# Interface mutations in a minibinder against a rhamnogalacturonan lyase domain-containing protein

The starting design is a 75-residue minibinder with three helices and no reliably predicted placement on its target. That target is a rhamnogalacturonan lyase domain-containing protein from unclassified Candidatus Omnitrophota, and the sequence used may represent a single domain.

Target sequence: MKFYLCFVKVFIFGVMVFQPGTLLAQTVVQGQIQFDGTAPPVEKVEVKSDSATCGSVQQVQTLVLGKDHGIQDAVVKIVGATGELLPRTGKLDQKDCQFVPHVQVHPLGSTVEITSSDPVLHNSHGFYEDGSTAFNLAVPIVGMKVPAKLNKPGVIKLRCDAGHTWMSAYLVTSETPYFALTDQDGYFKIEGVPPGDYEIEIWQEWLGVHRESIHVDGEGTTVNITLKKS

Starting design: MLSEEEKRKIRRKKLIKRLFELLDDFFDKGFENFDKDDDEEFKEIKKYFMENPEDFTDEFFEKFEKQNKKLEKRN

Co-folded model of the target and the binder:
């Protein structure tokens, strides 16, 4: 795997006194993101071509709720905290006529390797929030990895233009190293956060963006947030 | 008189060329103008390379790279 070693090593050559490796006290921010309201109904989409691979019906669900109305696939970021970005390599597959995973978040400068496990034609057409094209790529052969660069903070929405109108995914680029994706029950955990006052930002594909102020103390911080459709 | 390896190389080159012609048609003309015969041909070629991974070559990746640069310019 690519080794992104962007350590800030404080070197005091020839001196026994140096900046401690724990100079930045670091704590955990964790909690649950929940929804108060009625989720949109699951939309069923009839498959008109490629049904041998895609099945006869596909589903579109823009808000997925788990235990206690926890929100799956929300992106949680701590904004304003400084730290080292460590770009990485993500993976996006096209399998059974779906983009997998549906939402992923990575540091600015990361790459997502796009693959296809399907024998049918797919493309990955990515759009920035202003509707402009971020990229438009095809993976013609199983086993190929096509790189998509995450060079701009924010959300890229993916679709497939090959008549597969139910296919969507989101690549989220974070300018802060402090982020997490909520699990099936809306839980998240962000490690390594310096104590301080910040904004927590939550993005979800149907609900949009929510921001509020938080205080992170040195003992760890629990943040539970309930969102509703405005 | 061609060896089996030379015949395979010629076939592979033809399949790679045809695959990228079909992709060019898709991106130039859209899916609604990609007829059933083209779609079936694309699927057959893709299936061939799924079953014969050793036929991936540097030539294939070179054509793929050129296609992606061409698509970036369209947007």
């Amino acid at each position: 795997m690519k080794f992104y070693l962007c350590f800030v090593k404080v070197f005091i050559f020839g001196v026994m006194v140096f900046q401690p490796g724990t100079l930045l006290a670091q704590t955990v921010v964790q909690g649950q993101i929940q929804f108060d309201g009625t989720a949109p109904p699951v939309e069923k989409v009839e498959v008109k071509s490629d049904s041998a691979t895609c099945g006869s019906v596909q589903q579109v669900q823009t808000l997925v709720l788990g235990k206690d109305h926890g929100i799956q696939d929300a992106v949680v970021k701590i904004v304003g905290a400084t730290g080292e970005l460590l770009p990485r390599t993500g993976k996006l597959d096209q399998k059974d006529c779906q983009f997998v995973p549906h939402v992923q978040v990575h540091p600015l400068g990361s790459t997502v390797e796009i693959t296809s496990s399907d024998p049918v034609l797919h493309n990955s057409h990515g759009f920035y929030e202003d509707g402009s094209t971020a990229f438009n790529l095809a993976v013609p052969i199983v086993g190929m990895k096509v790189p998509a660069k995450l060079n701009k903070p924010g959300v890229i929405k993916l679709r497939c233009d090959a008549g597969h109108t139910w296919m969507s995914a989101y690549l989220v680029t974070s300018e802060t190293p402090y982020f997490a994706l909520t699990d099936q029950d809306g839980y998240f955990k962000i490690e390594g956060v310096p104590p301080g006052d910040y904004e927590i930002e939550i993005w979800q594909e149907w609900l949009g963006v929510h921001r509020e102020s938080i205080h992170v103390d040195g003992e760890g911080t629990t943040v539970n947030i309930t969102l509703k459709k405005s | 008189m061609l060896s089996e390896e030379e015949k395979r190389k010629i076939r592979r080159k033809k399949l790679i060329k045809r695959l990228f012609e079909l992709l060019d048609d898709f991106f130039d003309k859209g899916f609604e103008n990609f007829d059933k015969d083209d779609d079936e041909e694309f699927k057959e070629i893709k299936k061939y390379f799924m079953e014969n991974p050793e036929d991936f070559t540097d030539e294939f990746f070179e054509k793929f790279e050129k296609q992606n640069k061409k698509l970036e310019k369209r947007n």

All structures and effects on binding here are computed judgments of a modelled interface, and none is measured. Each design is made from the incumbent, the best design so far, and compared with it. Residues belong to the binder unless identified as the target's.

## The helical faces and adjoining loops

With Lys46Phe in helix 2, the binder is predicted to bind more loosely than the starting design. A flexible, positively charged side chain gives way to a rigid aromatic ring. Neither version has a dependable pose, so no particular contact explains the loss, and Lys46 stays.

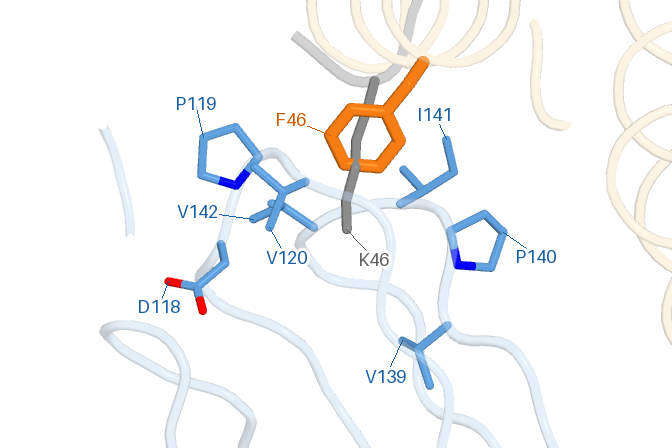
Lys46Phe, with the old side chain in gray, the new one in orange and target residues including Asp118, Pro119 and Ile141 in blue. Throughout, dashed lines are the polar contacts of just the one model drawn; the text follows the consensus of the predictions, so the two can differ.

A design combining Phe20Gln in helix 1 with Phe42Val and Lys43Tyr in helix 2 is set against the incumbent, and its predicted binding is inferior. The mutations replace two phenylalanines with less hydrophobic or smaller residues and remove a positive charge. Placement remains uncertain, and their effects cannot be separated.

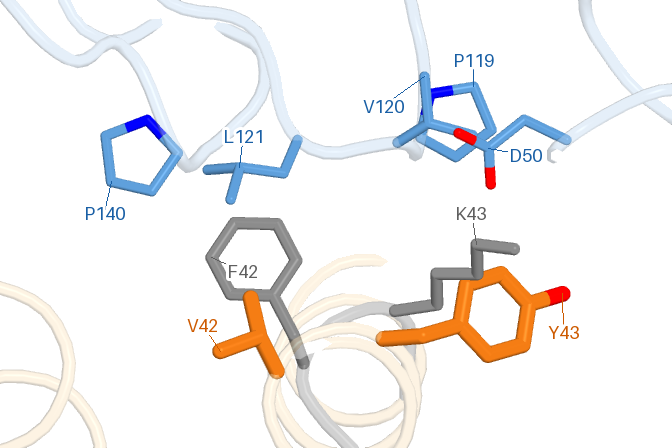
Lys43Tyr and Phe42Val with target Asp50, Val120 and Leu121.

Once Phe31Leu, Lys46Asp and Phe61Asp are made, the modelled interaction is undermined. Loop position 31 stays hydrophobic, while helices 2 and 3 each acquire an aspartate. Aspartate is a poor helix former, which may contribute, but there is no trustworthy pose from which to read contacts.

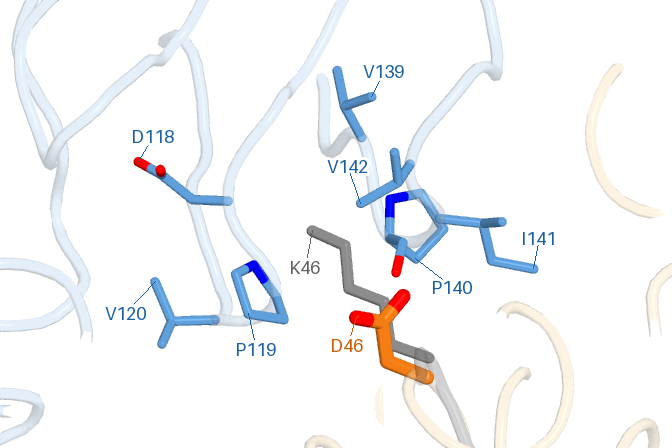
Lys46Asp with target Asp118 to Val120 and Val139 to Val142.

Asn75Ser amounts to a predicted downgrade to binding. It shortens the polar side chain at the binder's C terminus. With both designs lacking a settled position, the cause is unclear.

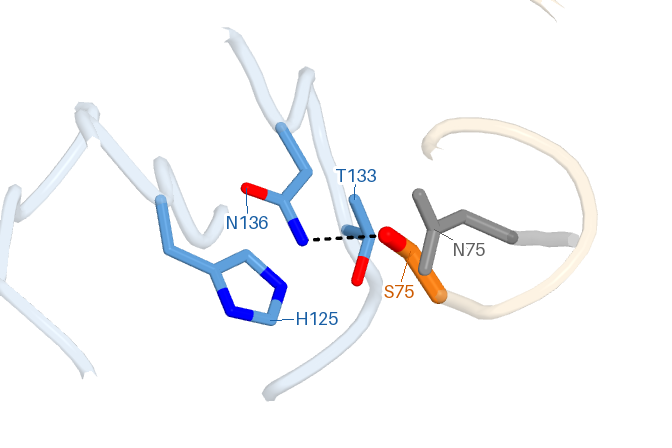
Asn75Ser with target His125, Thr133 and Asn136.

According to the prediction, Phe26Tyr, Phe31Thr and Phe61Val make the binder worse at holding the target. These changes, in helix 1, a loop and helix 3 respectively, each make a phenylalanine site more polar or smaller. The binding geometry is again unresolved, and the starting design remains the incumbent.

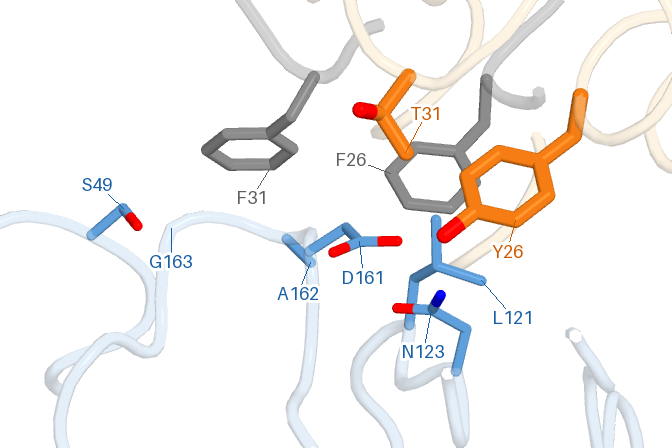
Phe26Tyr and Phe31Thr with target Ser49, Leu121, Asn123 and Ala162.

Should the binder carry Phe56Val, its affinity is expected to rise sharply. The complex now has a well-defined pose, in which Val56, in the loop between helices 2 and 3, rests against target Ile141. A compact hydrophobic side chain plausibly fits here where a bulky ring does not.

In this pose, Leu23, Phe49 and Phe64 also meet the nonpolar target loop that runs from Pro140 to Met144. Phe26 and Phe42 cover target Leu121, while Lys43 and Lys46 supply polar contacts. Phe56Val is carried forward in the new incumbent.

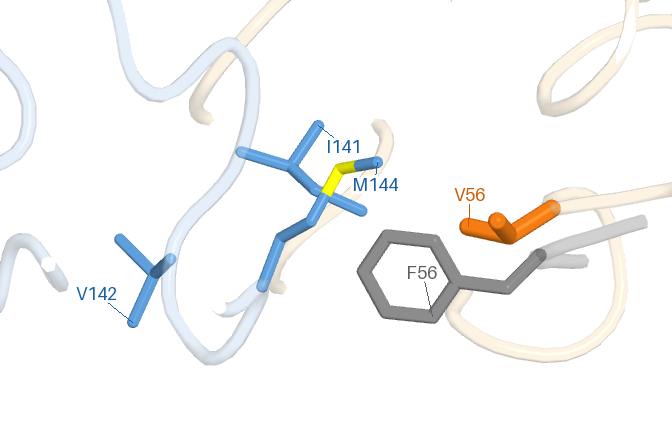
Phe56Val with target Ile141, Val142 and Met144.

## Contacts around target Asp50, Leu121 and Pro140

With Leu23Ile, Asp39Trp and Phe49Trp, the binder is predicted to bind far more loosely than the incumbent. Beforehand, Leu23 lies against target Pro140, Phe49 meets target Ile141, and Asp39 sits near the like charge of target Asp50. Afterwards no reliable pose remains. Any relief of charge repulsion is apparently outweighed, perhaps by tryptophan's bulk or isoleucine's different branching.

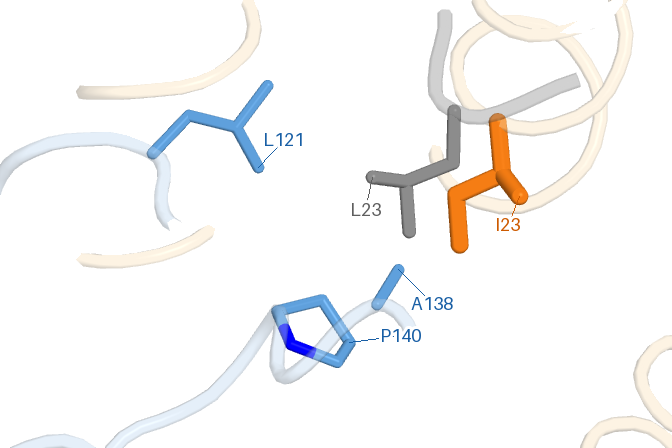
Leu23Ile with target Leu121, Ala138 and Pro140.

The design with Leu23Ile, Lys43Arg and Phe61Leu is compared with the incumbent, and its computed binding is far inferior. Lys43 originally forms a salt bridge with target Asp50 and leans on target Val120, while Leu23 and Phe61 touch target Pro140 and Met144 respectively. The mutations conserve charge or hydrophobicity, yet the defined pose disappears, suggesting that shape matters. Leu23Ile is shared with the previous design but is not isolated in either.

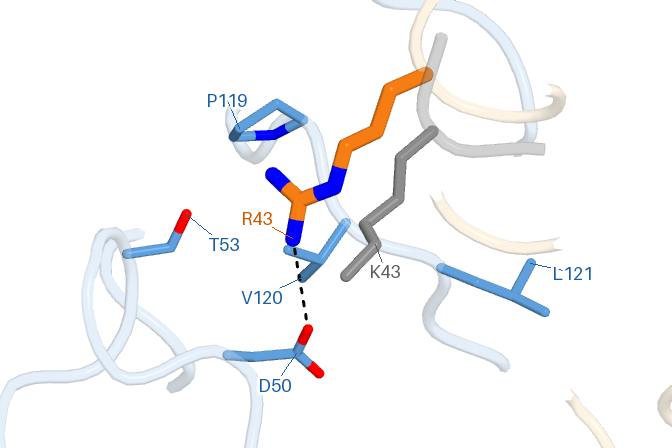
Lys43Arg with target Asp50, Thr53 and Val120.

Once Leu19Phe, Phe42Tyr and Phe49Leu are introduced, the predicted interaction is severely weakened. In the incumbent, Leu19 only grazes target Pro140 and Ile141, Phe42 contacts target Leu121, and Phe49 contacts target Ile141. The new design cannot be placed with confidence. Crowding at 19, a hydroxyl in nonpolar surroundings at 42 and reduced coverage at 49 are all possible causes.

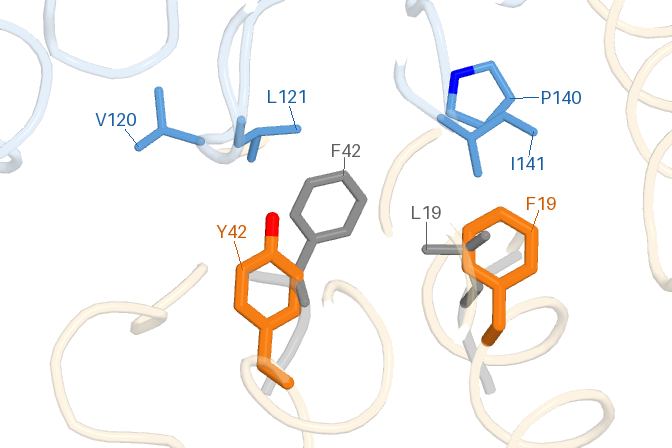
Phe42Tyr and Leu19Phe, laid onto the earlier design's pose, with target Val120, Leu121, Pro140 and Ile141.

Together, Leu23Phe, Lys43Ala and Lys46Val represent a large downgrade in predicted binding. Ala43 cannot form the salt bridge to target Asp50. Val46 still touches target Pro119 and Ile141, but loses lysine's hydrogen bonds to target Ser116 and the backbone of target Asp118 and Val120. Phe23 meets target Leu121 and Ala138 instead of Pro140.

Packing shifts elsewhere too: Phe49 leaves target Ile141, and Val56 moves from it to target Val142. The new nonpolar contacts seem a poor substitute for the lost polar ones.

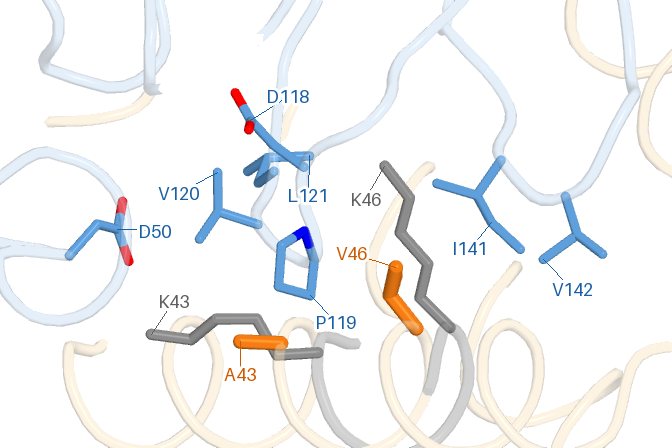
Lys46Val and Lys43Ala with target Asp50, Asp118, Pro119, Val120 and Ile141.

In the prediction, Lys46Glu, Phe49Tyr and Phe64Pro make the binder much worse at holding the target. Glutamate cannot donate the hydrogen bonds that Lys46 makes, and tyrosine adds polarity to a ring that meets target Ile141. Proline removes the ring lying on target Pro140, Met144 and Val146 and may distort helix 3. Any of these could explain why the pose becomes uncertain.

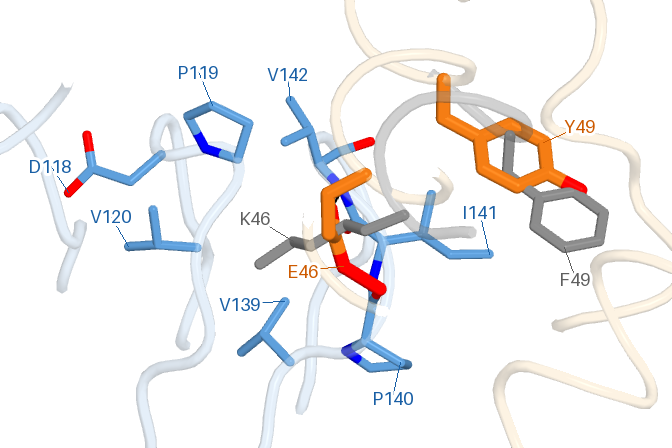
Lys46Glu and Phe49Tyr with target Asp118, Val120 and Ile141.

Should the binder carry Leu23Ala alone, its affinity is expected to fall steeply. Alanine lacks most of the side chain that rests on target Pro140, and the design has no dependable placement. This single mutation shows that the modelled complex is sensitive to position 23, probably because leucine fills a hydrophobic space beside the proline ring.

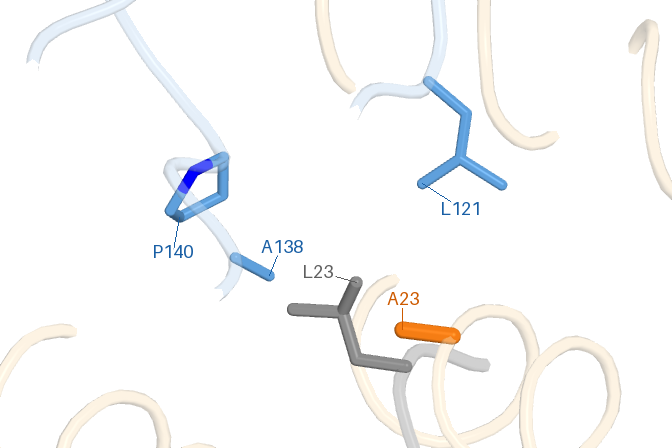
Leu23Ala with target Leu121, Ala138 and Pro140.

## The target surface from Thr133 to Val146 and neighbouring loops

With Leu23Tyr, Phe64Val and Asn75Leu, the binder is modelled as binding more loosely. Tyr23 keeps target Pro140 and adds target Ala138, Val64 keeps target Pro140 and Met144 but loses Val146, and Leu75 touches target Thr133 as asparagine does.

Asn68 gains a hydrogen bond to the backbone of target Ala138, but Phe20, Phe26 and Phe27 lose contact with target Pro140, Asn123 and Asn136 respectively. The larger residue at 23 may unsettle helix 1.

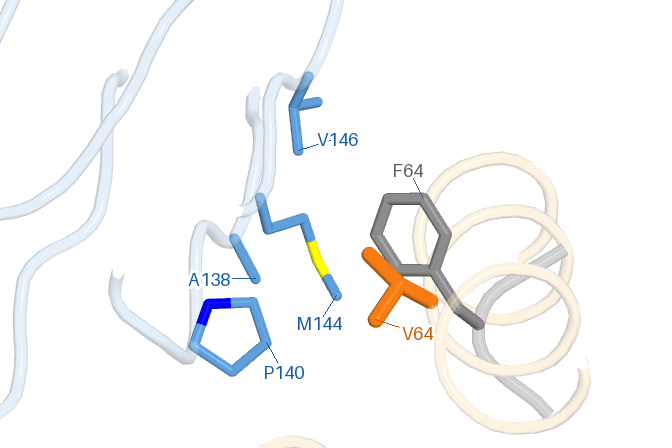
Phe64Val with target Ala138, Pro140, Met144 and Val146.

The design bearing Leu19Met, Leu23Gly and Phe64Tyr is set against the incumbent, and its predicted binding is far inferior. All three original residues border target Pro140, Leu19 only lightly, and no clear pose survives their replacement. Glycine removes the side chain at 23 and favors helices poorly, so the alanine result makes it the likeliest cause.

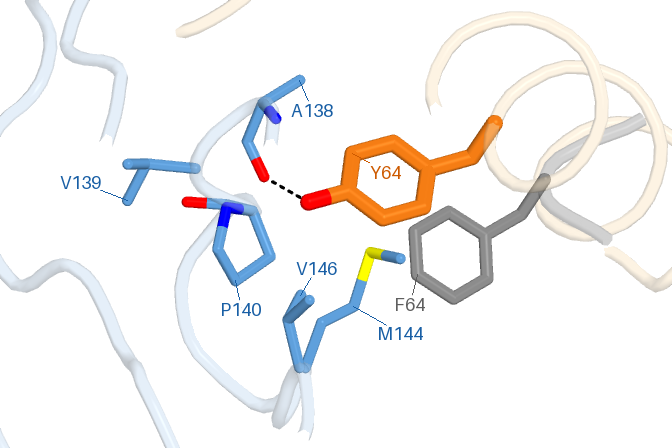
Phe64Tyr with target Pro140, Met144 and Val146.

Once Phe20Trp, Phe26Tyr and Val56Trp are made, the computed interaction is greatly undermined. Each enlarges an interface residue: Phe20 on target Pro140, Phe26 among target Leu121, Asn123, Asp161 and Ala162, and Val56 on target Ile141. Placement becomes unreliable, as it is with phenylalanine at 56. This is consistent with limited room there, although the other mutations may contribute.

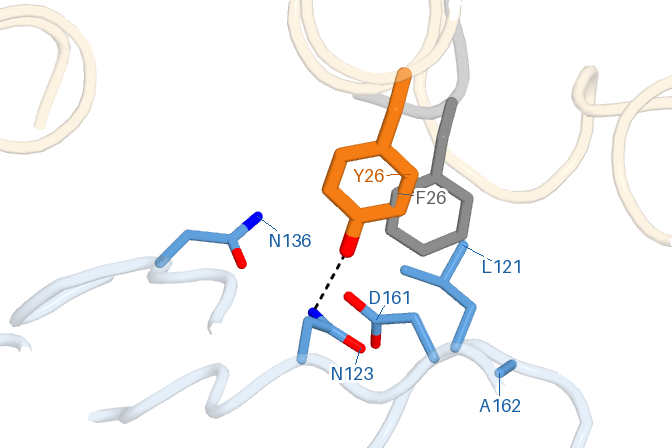
Phe26Tyr with target Leu121, Asn123, Asp161 and Ala162.

Together, Asp39Tyr, Met50Asp and Phe64Thr represent a large upgrade in predicted binding. Tyr39 replaces a negative charge near target Asp50 with a side chain that hydrogen-bonds to it and lies against it. The tyrosine also contacts target Leu121 and hydrogen-bonds to its backbone. Binder Asp50 retains methionine's contact with target Val142, adds a hydrogen bond to that residue's backbone and reaches target Ile141. Thr64 keeps target Pro140 and Met144 but gives up Val146.

Elsewhere, Leu23 gains target Leu121 and Phe31 gains target Ser49, while Phe20 and Phe26 lose some packing. Exchanging repulsion for hydrogen bonds is a plausible explanation, though no mutation can be credited alone. All three join Phe56Val in the incumbent.

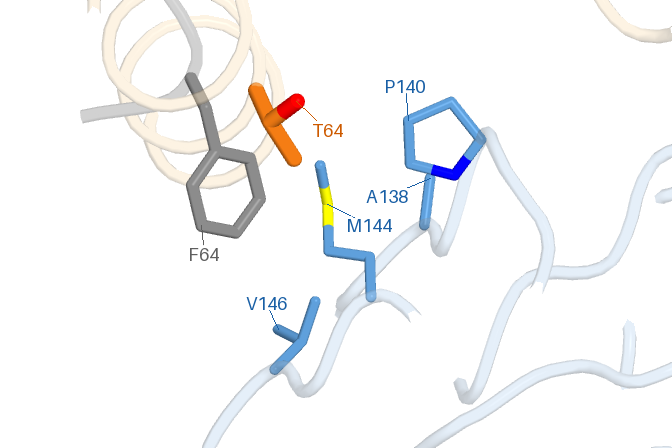
Phe64Thr with target Ala138, Pro140, Met144 and Val146.

According to the prediction, Lys46Ser, Leu71Ser and Asn75Leu leave the binder far worse at holding the target. Ser46 preserves a hydrogen bond to the backbone of target Pro140, but loses the one to target Asp118 and the packing against target Pro119 and Val120. Ser71 trades leucine's packing on target Asn136 for a backbone hydrogen bond, and Leu75 reaches target Thr133. Lysine's lost reach may matter most, since every replacement tried at 46 accompanies a decline.

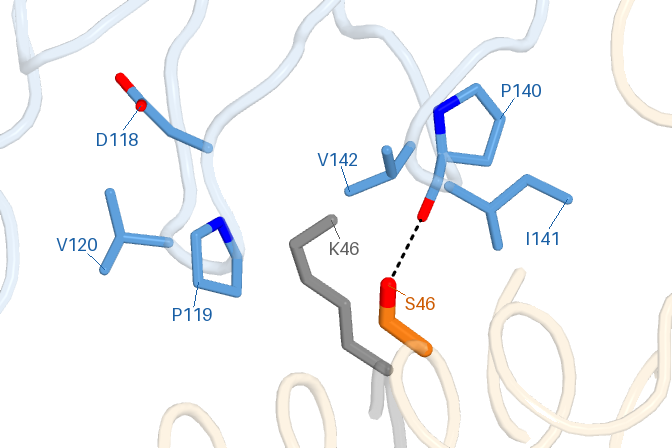
Lys46Ser with target Asp118, Pro119, Val120 and Pro140.

Should the binder carry Leu19Met, Gln67Leu and Glu72Thr, its affinity is expected to rise. Neither Leu19 nor Gln67 has a persistent target contact in the incumbent, whereas Met19 settles on target Pro140 and Leu67 brushes target Ala138. In helix 3, Thr72 keeps the contact with target Phe135 and adds a hydrogen bond to the backbone of target Asn136. Leu23 also touches target Pro140 again.

Flexible methionine may suit the space beside the proline while threonine secures the strand, but their contributions are not separated. All three mutations are kept.

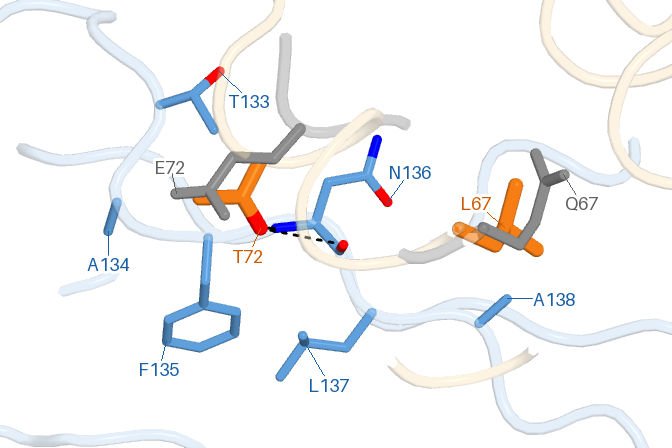
Glu72Thr and Gln67Leu with target Thr133 to Ala138.

## The assembled interface

This last design is the best overall, with a confidently modelled interface and far better predicted binding than the start. It carries Leu19Met, Asp39Tyr, Met50Asp, Phe56Val, Phe64Thr, Gln67Leu and Glu72Thr.

Final design: MLSEEEKRKIRRKKLIKRMFELLDDFFDKGFENFDKDDYEEFKEIKKYFDENPEDVTDEFFEKTEKLNKKLTKRN

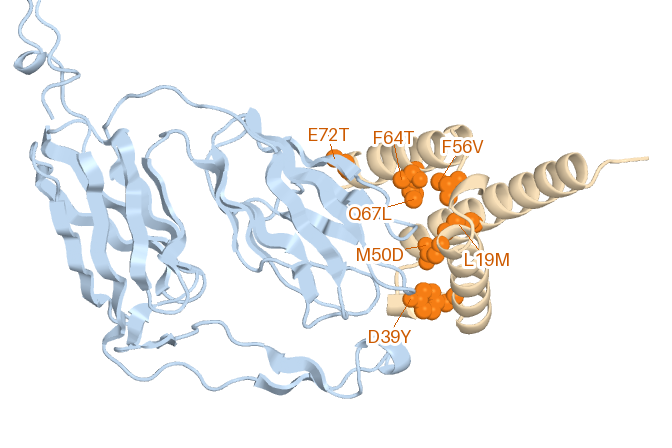
The whole final complex, with the target in pale blue, the binder in pale orange and side chains that differ from the start as orange spheres.

The predictions favor closely fitted nonpolar contacts on two target patches. Met19, Leu23, Val56, Phe60, Phe61 and Thr64 cover target Pro140, Ile141 and Met144, while Leu23, Phe26 and Phe42 meet target Leu121, with Phe27 and Phe31 packing nearby. Single mutations give the clearest support to compact valine at 56 and leucine at 23. Position 64 does not require a ring.

Around these patches, the predictions favor polar groups with specific partners: Tyr39 and Lys43 for target Asp50, Lys46 for the backbone of target Asp118 and Pro140, and binder Asp50 for the backbone of target Val142. Along the target strand from Phe135 to Ala138, Asn68 and Thr72 provide hydrogen bonds and Leu71 provides packing.

The changes to avoid, judged partly from combined mutations, are a large aromatic at 56, any shrinking or reshaping of Leu23, loss of either lysine at 43 or 46, and a negative charge facing target Asp50.